The target, a thioredoxin family protein from Flavobacterium: MKKLLLLIILTVSTAAPGQEYRISFDTLTEKMQQEPRHILIKIETVWCSICKMQDKQIESDEELKDLLSSKVYFITFDAETTETITFANNSYRFIPNAKGKGSHELATALGCTDNAYPMWILLSEGYEIKGTFKGFVKSDALKEILQKL

The starting design, an 84-residue minibinder: MSDKERIIEIAEDLGEDVEPSRLSEESSFLAVFDDSHEQVQVPVFVFDADGELLAGRPMQMADDREEAEELAEEAREEAAEEYQ

Predicted structure:
């Protein structure tokens, strides 16, 4: 009966509201070629509660989201991802260890070696690290940094 | 809702232990203990009298809760000097 087939799956997709001010590594190279900017990377993990608190603070501040979307290319990077990442014309992979855990080559290359999350990396238009800092960052401090770029 | 109230609510929703304390009449301190991982994380936060966030710092990973509590107390003492 055609009427029963019309009840095929109503899929409800929940949009992630914060995605509009973030970009992915996959699109970064093209965007940098079209419009060079500073790059801001927040290195995190899925288990990092303070990283989730940071995300909620950013989501509550429209001015900060506007600055993140206009002044930099903002990327959140799960340091435990198993996906291969292309960044600055290099390929970075997840390297498993013998204990069934591992590390991501990009996290190591960015200097994240002590599991202190979140870790923030600011890079120039030439992909040179200009600054790093660790921990929860007050929205006003982020805005001040972004406004001077 | 103040930044302090929001941070405490989030930490408790995640099942993490919160240990608030006073720094001065104008500031307070919060240690949050996340021991759901192999090591213990103890992020710390400083708030003003209105509960607005002044600072939030990651802590080094501690091997156990006793060590994490020692690190939190050291951080509180540093904050007391900084946020008098």
């Amino acid at each position: 009966m055609k009427k029963l087939l019309l009840l095929i799956i109503l899929t409800v997709s929940t949009a992630a509201p914060g995605q509009e001010y973030r970009i992915s590594f996959d699109t970064l190279t093209e965007k940098m070629q079209q419009e060079p900017r500073h790059i801001l990377i927040k290195i995190e993990t899925v288990w990092c509660s303070i990283c989730k608190m940071q995300d909620k603070q950013i989501e509550s501040d429209e001015e900060l989201k506007d600055l993140l979307s206009s002044k930099v290319y903002f990327i959140t990077f799960d340091a435990e991802t198993t996906e291969t990442i292309t960044f600055a014309n290099n390929s970075y992979r997840f390297i498993p260890n013998a204990k069934g855990k591992g590390s991501h080559e990009l996290a190591t290359a960015l200097g994240c070696t002590d599991n202190a999350y979140p870790m923030w990396i600011l890079l120039s238009e030439g992909y040179e690290i200009k600054g790093t800092f660790k921990g929860f960052v007050k929205s006003d401090a982020l805005k001040e940094i972004l406004q001077k770029l | 809702m103040s930044d302090k109230e929001r941070i405490i609510e989030i930490a408790e929703d995640l099942g993490e232990d919160v240990e608030p304390s006073r720094l001065s009449e104008e500031s307070s301190f919060l240690a949050v203990f996340d021991d759901s991982h192999e090591q213990v994380q103890v992020p710390v936060f400083v708030f003003d009298a209105d509960g607005e966030l002044l600072a939030g710092r990651p802590m080094q990973m501690a091997d156990d809760r006793e060590e994490a509590e020692e690190l939190a107390e050291e951080a509180r003492e540093e904050a007391a000097e900084e946020y008098q």

The site comprised a helical stretch of the target from Ser49 to Ser60, the preceding Trp47 and Cys48, and a loop bearing Gly135, Phe136 and Lys138. At the outset, the binder's third strand laid Pro43 and Phe45 over a nonpolar patch formed by target Ile50, Met53 and Phe136, while Ile10, in its first helix, met target Met53 and Lys56. Binder Glu16 hydrogen-bonded to target Ser49, and binder Gln41 and Leu53 rested against target Trp47 and Phe136, respectively.

Every structure and binding effect here was computed, not measured. Each mutant was made from the parent, the best binder up to that point, and its edits were kept only if it replaced that parent.

The first mutant had arginine in place of Ala11, a first-helix residue that grazed target Met53. It was strongly disfavored by the calculation. No reliable binding mode emerged, perhaps because a long, charged side chain could not fit where a methyl group had sat.

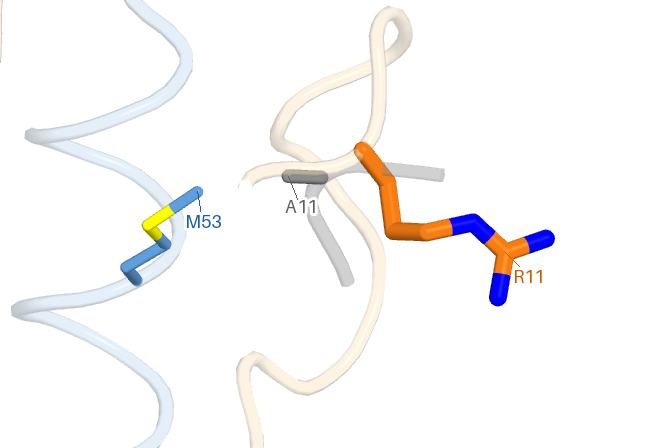
Arginine in place of Ala11, overlaid on the parent's pose near target Met53, with the old side chain gray, the new one orange and target residues blue. Each close-up shows one of several predicted models, with close polar atoms joined by dashes; the discussion ignores those that don't recur across predictions.

Next came arginine in place of Pro43, which lay against target Ile50. This mutant was predicted to bind far more weakly and could not be placed with confidence. A compact, nonpolar ring presumably suited the isoleucine better than a large cation did.

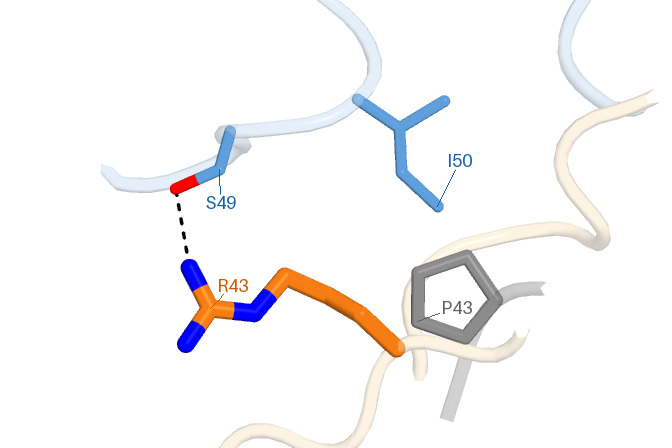
Arginine in place of Pro43, beside target Ser49 and Ile50.

Aspartate in place of the same Pro43 was paired with tyrosine in place of Glu38, a loop residue with no consistent target contact. The calculation disfavored the pair, and the complex was ill defined. A carboxylate beside target Ile50 was a plausible cause, though the tyrosine's share could not be separated.

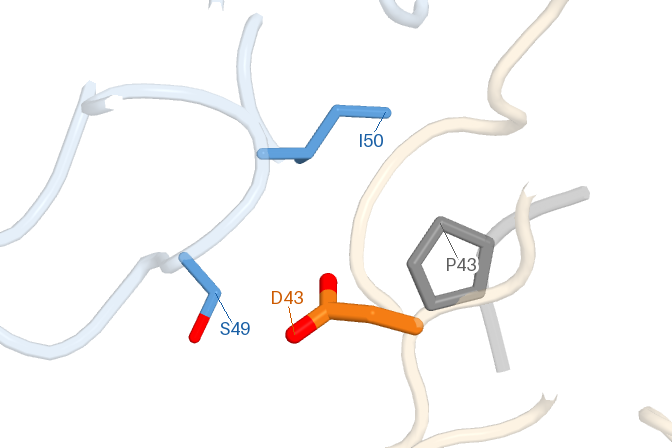
Aspartate in place of Pro43, beside target Ser49 and Ile50.

Asparagine was tried in place of Phe45, whose ring spanned target Ile50, Met53 and Phe136. Predicted binding was much weaker, with no dependable pose. A small polar amide probably could not cover the hydrophobic surface that the ring had buried.

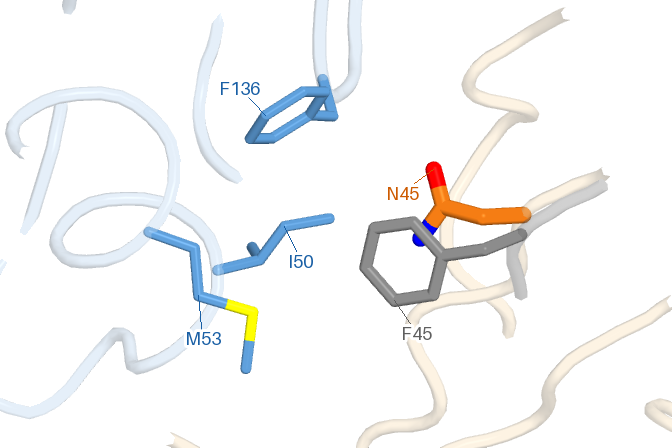
Asparagine in place of Phe45, overlaid on the parent's pose with target Ile50, Met53 and Phe136.

Another mutant combined glutamine in place of His37, a loop residue that brushed target Trp47, with serine in place of Pro58, a fourth-strand residue that skimmed target Tyr117 and Lys134. It was strongly favored by the calculation and became the parent. Gln37 had no persistent contact, and Ser58 only just reached target Ile50. Elsewhere, however, binder Asp3 now lay against target Lys138, and binder Asp34 gained a hydrogen bond to target Ser49 and a salt bridge to target Lys52. The benefit thus seemed indirect, perhaps a better seating of the binder, and neither edit could be credited alone.

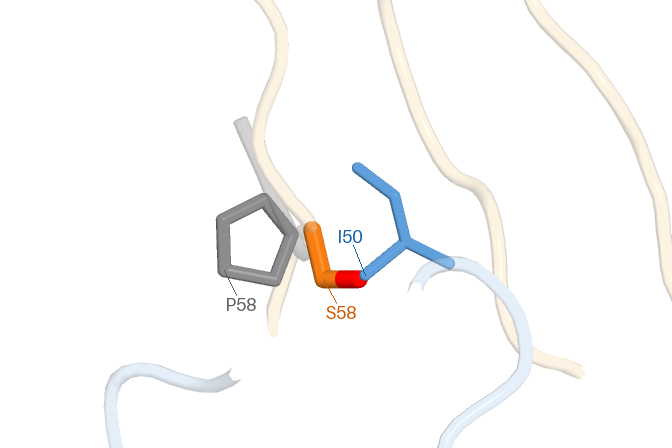
Serine in place of Pro58 near target Ile50, with the earlier binder overlaid on the mutant's pose.

On that background, leucine in place of Glu16, the first-strand partner of target Ser49, accompanied lysine in place of Phe45, the ring over target Ile50, Met53 and Phe136. The mutant was predicted to bind much more weakly, and its position on the target was unresolved. Losing the ring may have sufficed, as with asparagine, but leucine also gave up a hydrogen-bonding group.

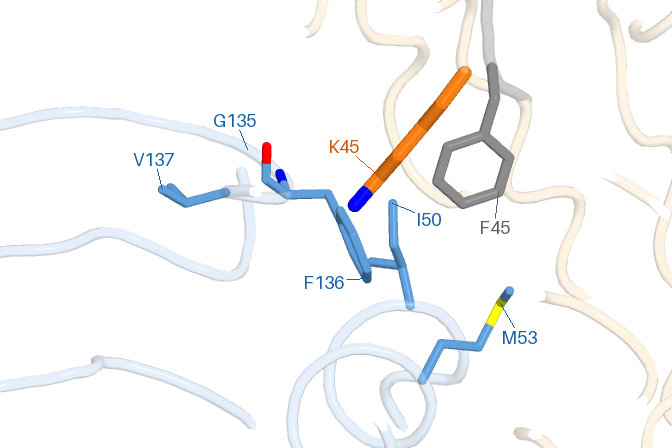
Lysine in place of Phe45, overlaid on the parent's pose with target Ile50, Met53, Gly135, Phe136 and Val137.

Leucine was then put in place of Pro43, which in this parent contacted target Ser49, Ile50 and Met53. The calculation heavily disfavored it. Leucine kept only Ile50, and the binder shifted: its Gln41 and Ser58 gained hydrogen bonds to target Ser49, while its first helix lost contacts with target Lys56, Phe136 and Lys138. Taken with the arginine and aspartate mutants, this suggested that proline's shape or backbone constraint mattered beyond its being nonpolar.

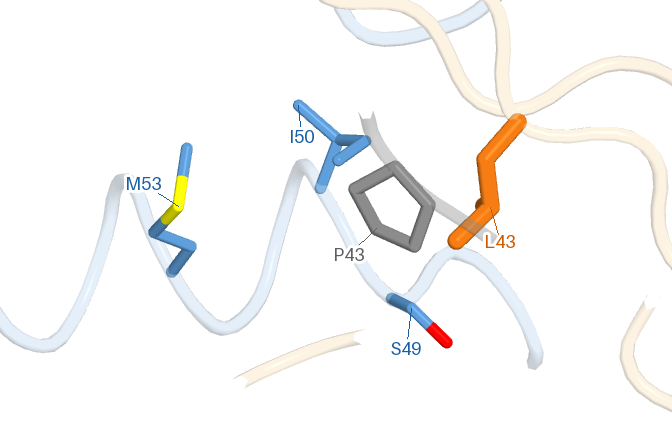
Leucine in place of Pro43, with target Ser49, Ile50 and Met53.

Glutamate in place of Asp34 lengthened the second-strand side chain that hydrogen-bonded to target Ser49 and paired with target Lys52. Binding was predicted to be far weaker. Glu34 merely brushed target Trp47 and Ser49, the pose moved, and binder Val32 and Pro43 came off target Met53. With the charge unchanged, the extra methylene had probably put the carboxylate out of register.

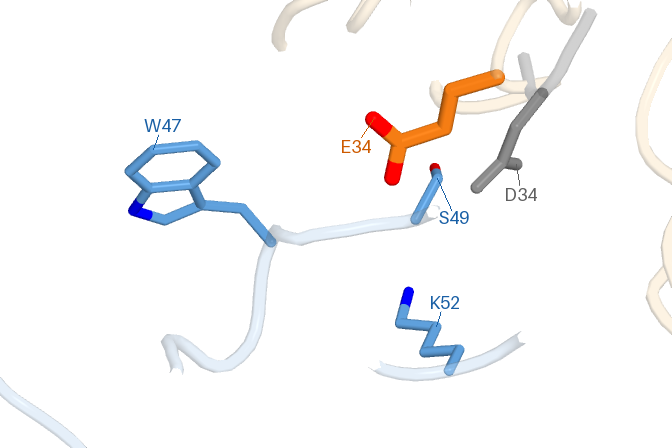
Glutamate in place of Asp34, with target Trp47, Ser49 and Lys52.

In the first helix, isoleucine went in place of Asp3, which lay against target Lys138 and formed a salt bridge with it. This edit was sharply disfavored by the calculation, leaving no convincing complex. The ion pair, which isoleucine could not make, may have secured that end of the helix.

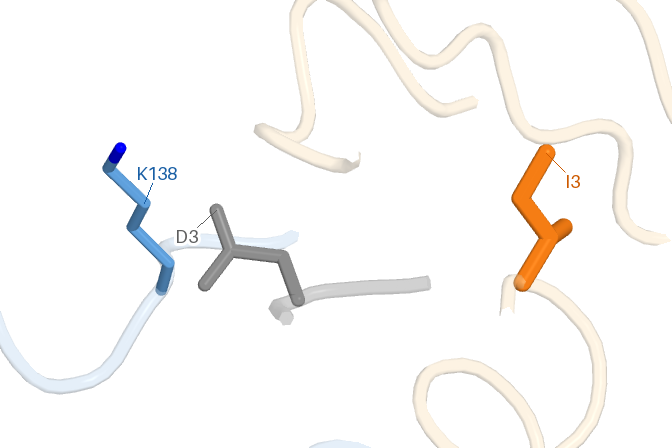
Isoleucine in place of Asp3, overlaid on the parent's pose beside target Lys138.

Glutamate in place of Arg6 reversed a charge one turn along, at a position without a stable target contact. The mutant was predicted to bind more tightly and became the parent. Glu6 lightly touched target Gln57 and Ser60, while binder Asp3 lost its close packing against target Lys138. These contacts did not explain the gain, although an acid might have been more welcome near the target's lysines.

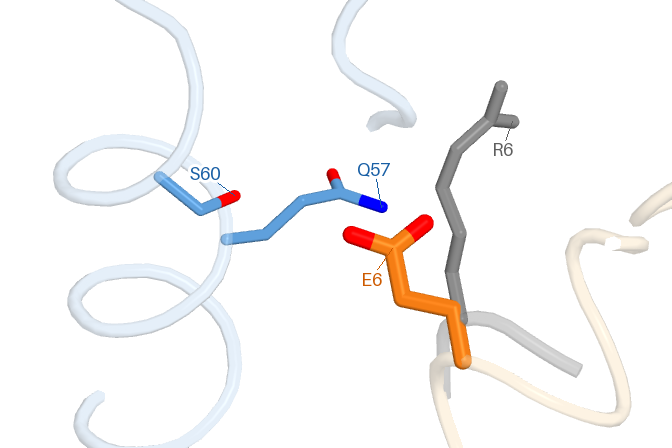
Glutamate in place of Arg6, near target Gln57 and Ser60.

The next mutant carried alanine in place of Val32, which pressed on target Met53 from the second strand, and valine in place of Arg57, which grazed target Ile50 from the fourth. The calculation strongly disfavored it. Ala32 made no lasting contact, and Val57 only skimmed target Ile50, Tyr117, Lys134 and Gly135. In the shifted pose, binder Glu6 gained a salt bridge to target Lys56, but binder Ile7 left target Phe136, and binder Ile10 left target Lys56 and Gln57. Thinner packing around the methionine was a possible cause, though neither edit was tested alone.

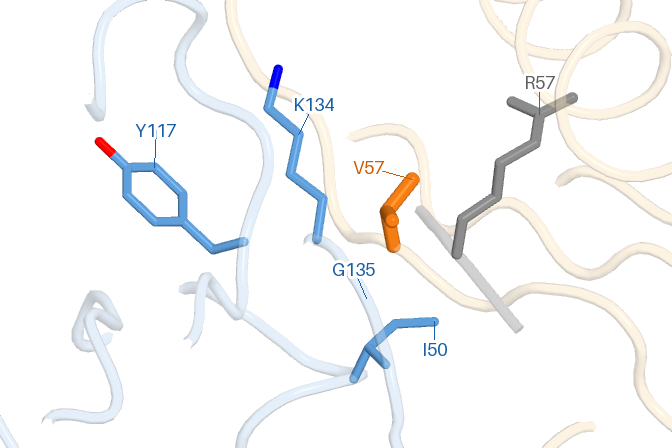
Valine in place of Arg57, with target Ile50, Tyr117, Lys134 and Gly135.

Arginine in place of Ala11, at the edge of target Met53, returned alongside valine in place of Leu14, which met target Lys52, Met53 and Lys56 from the same helix. Much weaker binding was predicted, without a trustworthy pose. The arginine had done as much by itself, so the valine's effect remained unknown.

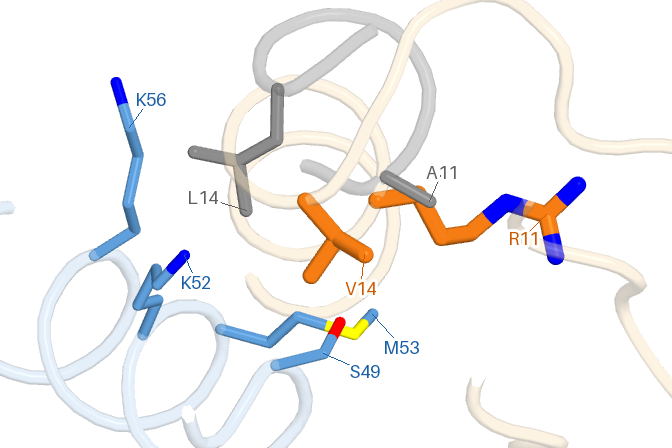
Valine in place of Leu14 and arginine in place of Ala11, overlaid on the parent's pose with target Ser49, Lys52, Met53 and Lys56.

The fourth strand received arginine in place of Gly56, whose backbone hydrogen-bonded to that of target Phe136, and phenylalanine in place of Arg57, which just reached target Ile50. The pair was heavily disfavored by the calculation, and no clear binding mode remained. A side chain at binder position 56 may have kept the backbones apart, though the new ring could also have contributed.

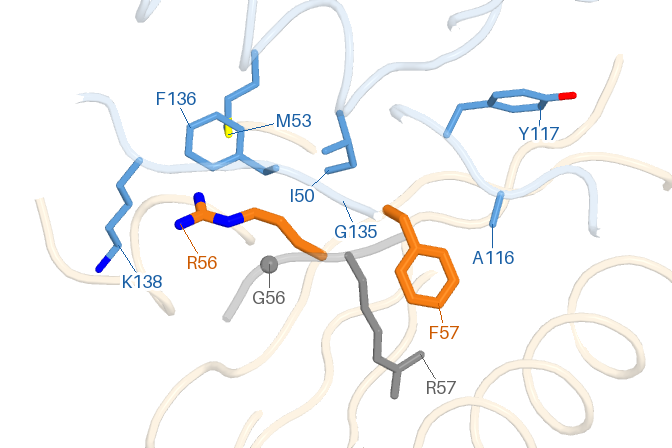
Arginine in place of Gly56 and phenylalanine in place of Arg57, with target Ile50, Met53, Ala116, Tyr117, Gly135, Phe136 and Lys138.

Leucine in place of Ile10 moved the branch point of a first-helix side chain lying across target Met53, Lys56 and Gln57. This mutant was predicted to bind far more weakly. Leu10 kept the first two contacts but lost Gln57, and binder Pro43 parted from target Met53. The packing apparently depended on shape as well as hydrophobicity.

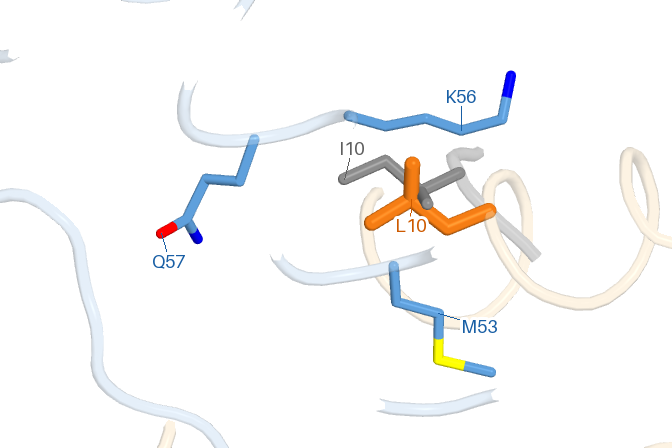
Leucine in place of Ile10, against target Met53, Lys56 and Gln57.

Histidine was tried in place of Glu6, which lightly touched target Gln57 and Ser60. The calculation disfavored it by a wide margin and gave no secure placement. That fitted a preference for negative charge here, although such slight contacts hardly accounted for the size of the effect.

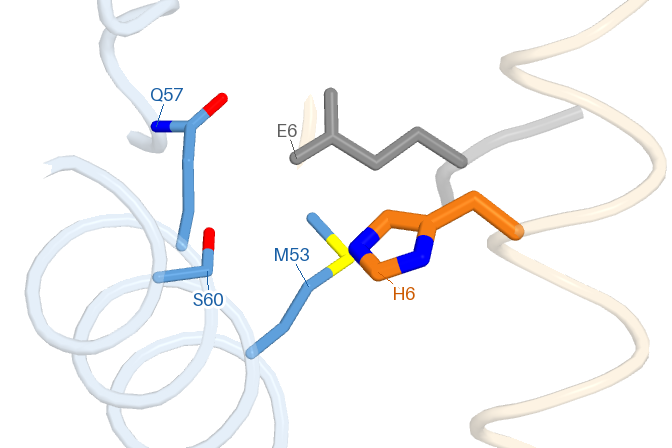
Histidine in place of Glu6, with target Met53, Gln57 and Ser60.

Two loop edits came together: valine in place of Gln37, which by now rested on target Trp47, and threonine in place of Met61, which grazed the same ring. Predicted binding was far weaker. Thr61 settled against the tryptophan, but Val37 only brushed target Lys52. Hydrogen bonds were lost from binder Glu16 to target Ser49 and from binder Gln41 to the backbone of target Trp47 and Ser49. That loss probably outweighed the new packing, whichever edit caused it.

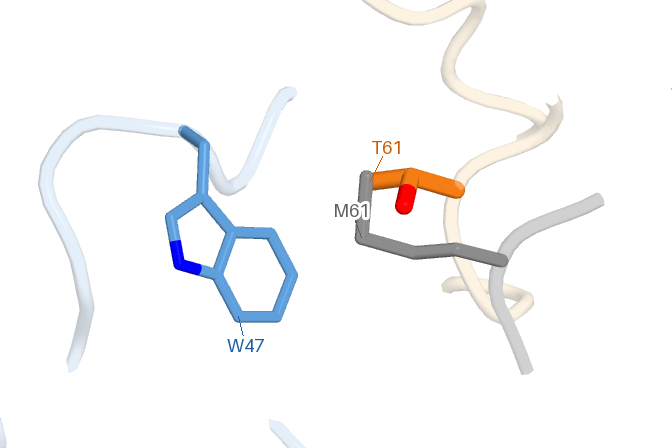
Threonine in place of Met61, beside target Trp47.

Tyrosine went in place of Glu16, the first-strand residue hydrogen-bonded to target Ser49. The mutant was favored by the calculation, and the edit was kept. Tyr16 lay against target Ser49 and Met53, while binder Gln41 gained a hydrogen bond to that serine and binder Gln37 gained one to the backbone of target Trp47. The ring likely helped bury the methionine while the glutamines satisfied nearby polar groups.

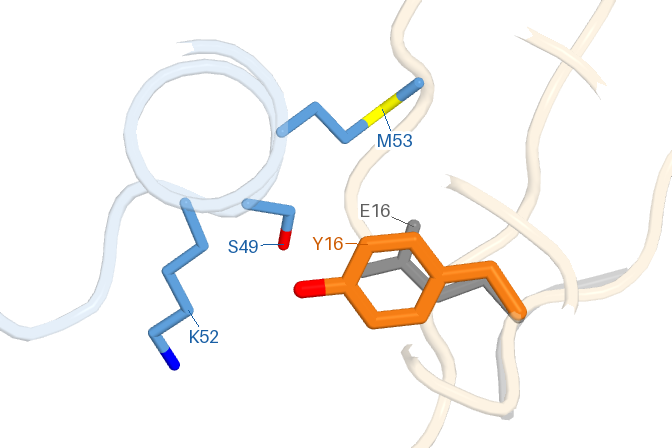
Tyrosine in place of Glu16, with target Ser49, Lys52 and Met53.

That mutant was the best design overall, with a confidently modelled interface and much tighter predicted binding than the start. It carried glutamate in place of Arg6, tyrosine in place of Glu16, glutamine in place of His37 and serine in place of Pro58.

Its sequence: MSDKEEIIEIAEDLGYDVEPSRLSEESSFLAVFDDSQEQVQVPVFVFDADGELLAGRSMQMADDREEAEELAEEAREEAAEEYQ

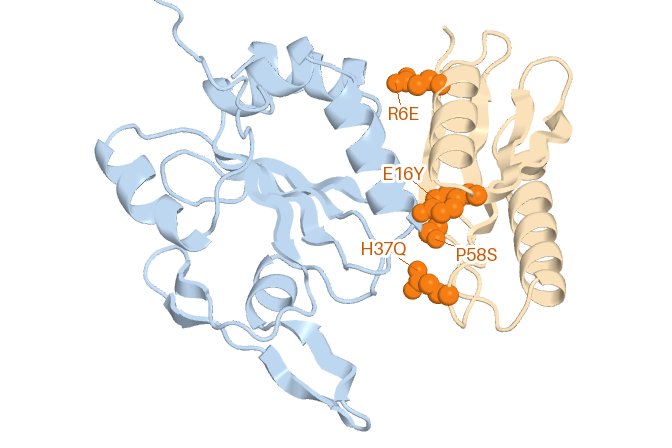
The whole final complex, with the target pale blue, the binder pale orange and the side chains that differ from the start as orange spheres.

The predictions favored a closely fitted, largely nonpolar cover for target Ile50, Met53 and Phe136. On the binder, that meant aromatic rings at 16 and 45, proline at 43 and isoleucine at 10, supported by the aliphatic Ile7, Leu14, Val32 and Leu53. Around this core, they favored polar groups of suitable reach: the binder's short Asp34 at target Ser49, its Gln37 and Gln41 along the target backbone at Trp47 and Ser49, and its Asp3, joined by its Glu52, opposite target Lys138. The best design also had an acid at binder position 6 and kept Gly56 paired with the backbone of target Phe136.

The changes to avoid, by these calculations, were charged or small polar residues in the core, a bulky cation at binder position 11 and possibly 56, and loss of the acids at 3 and 6. Even leucine in place of Ile10 and glutamate in place of Asp34 were predicted to weaken binding greatly, suggesting that this surface selected for side-chain geometry as much as for chemical class.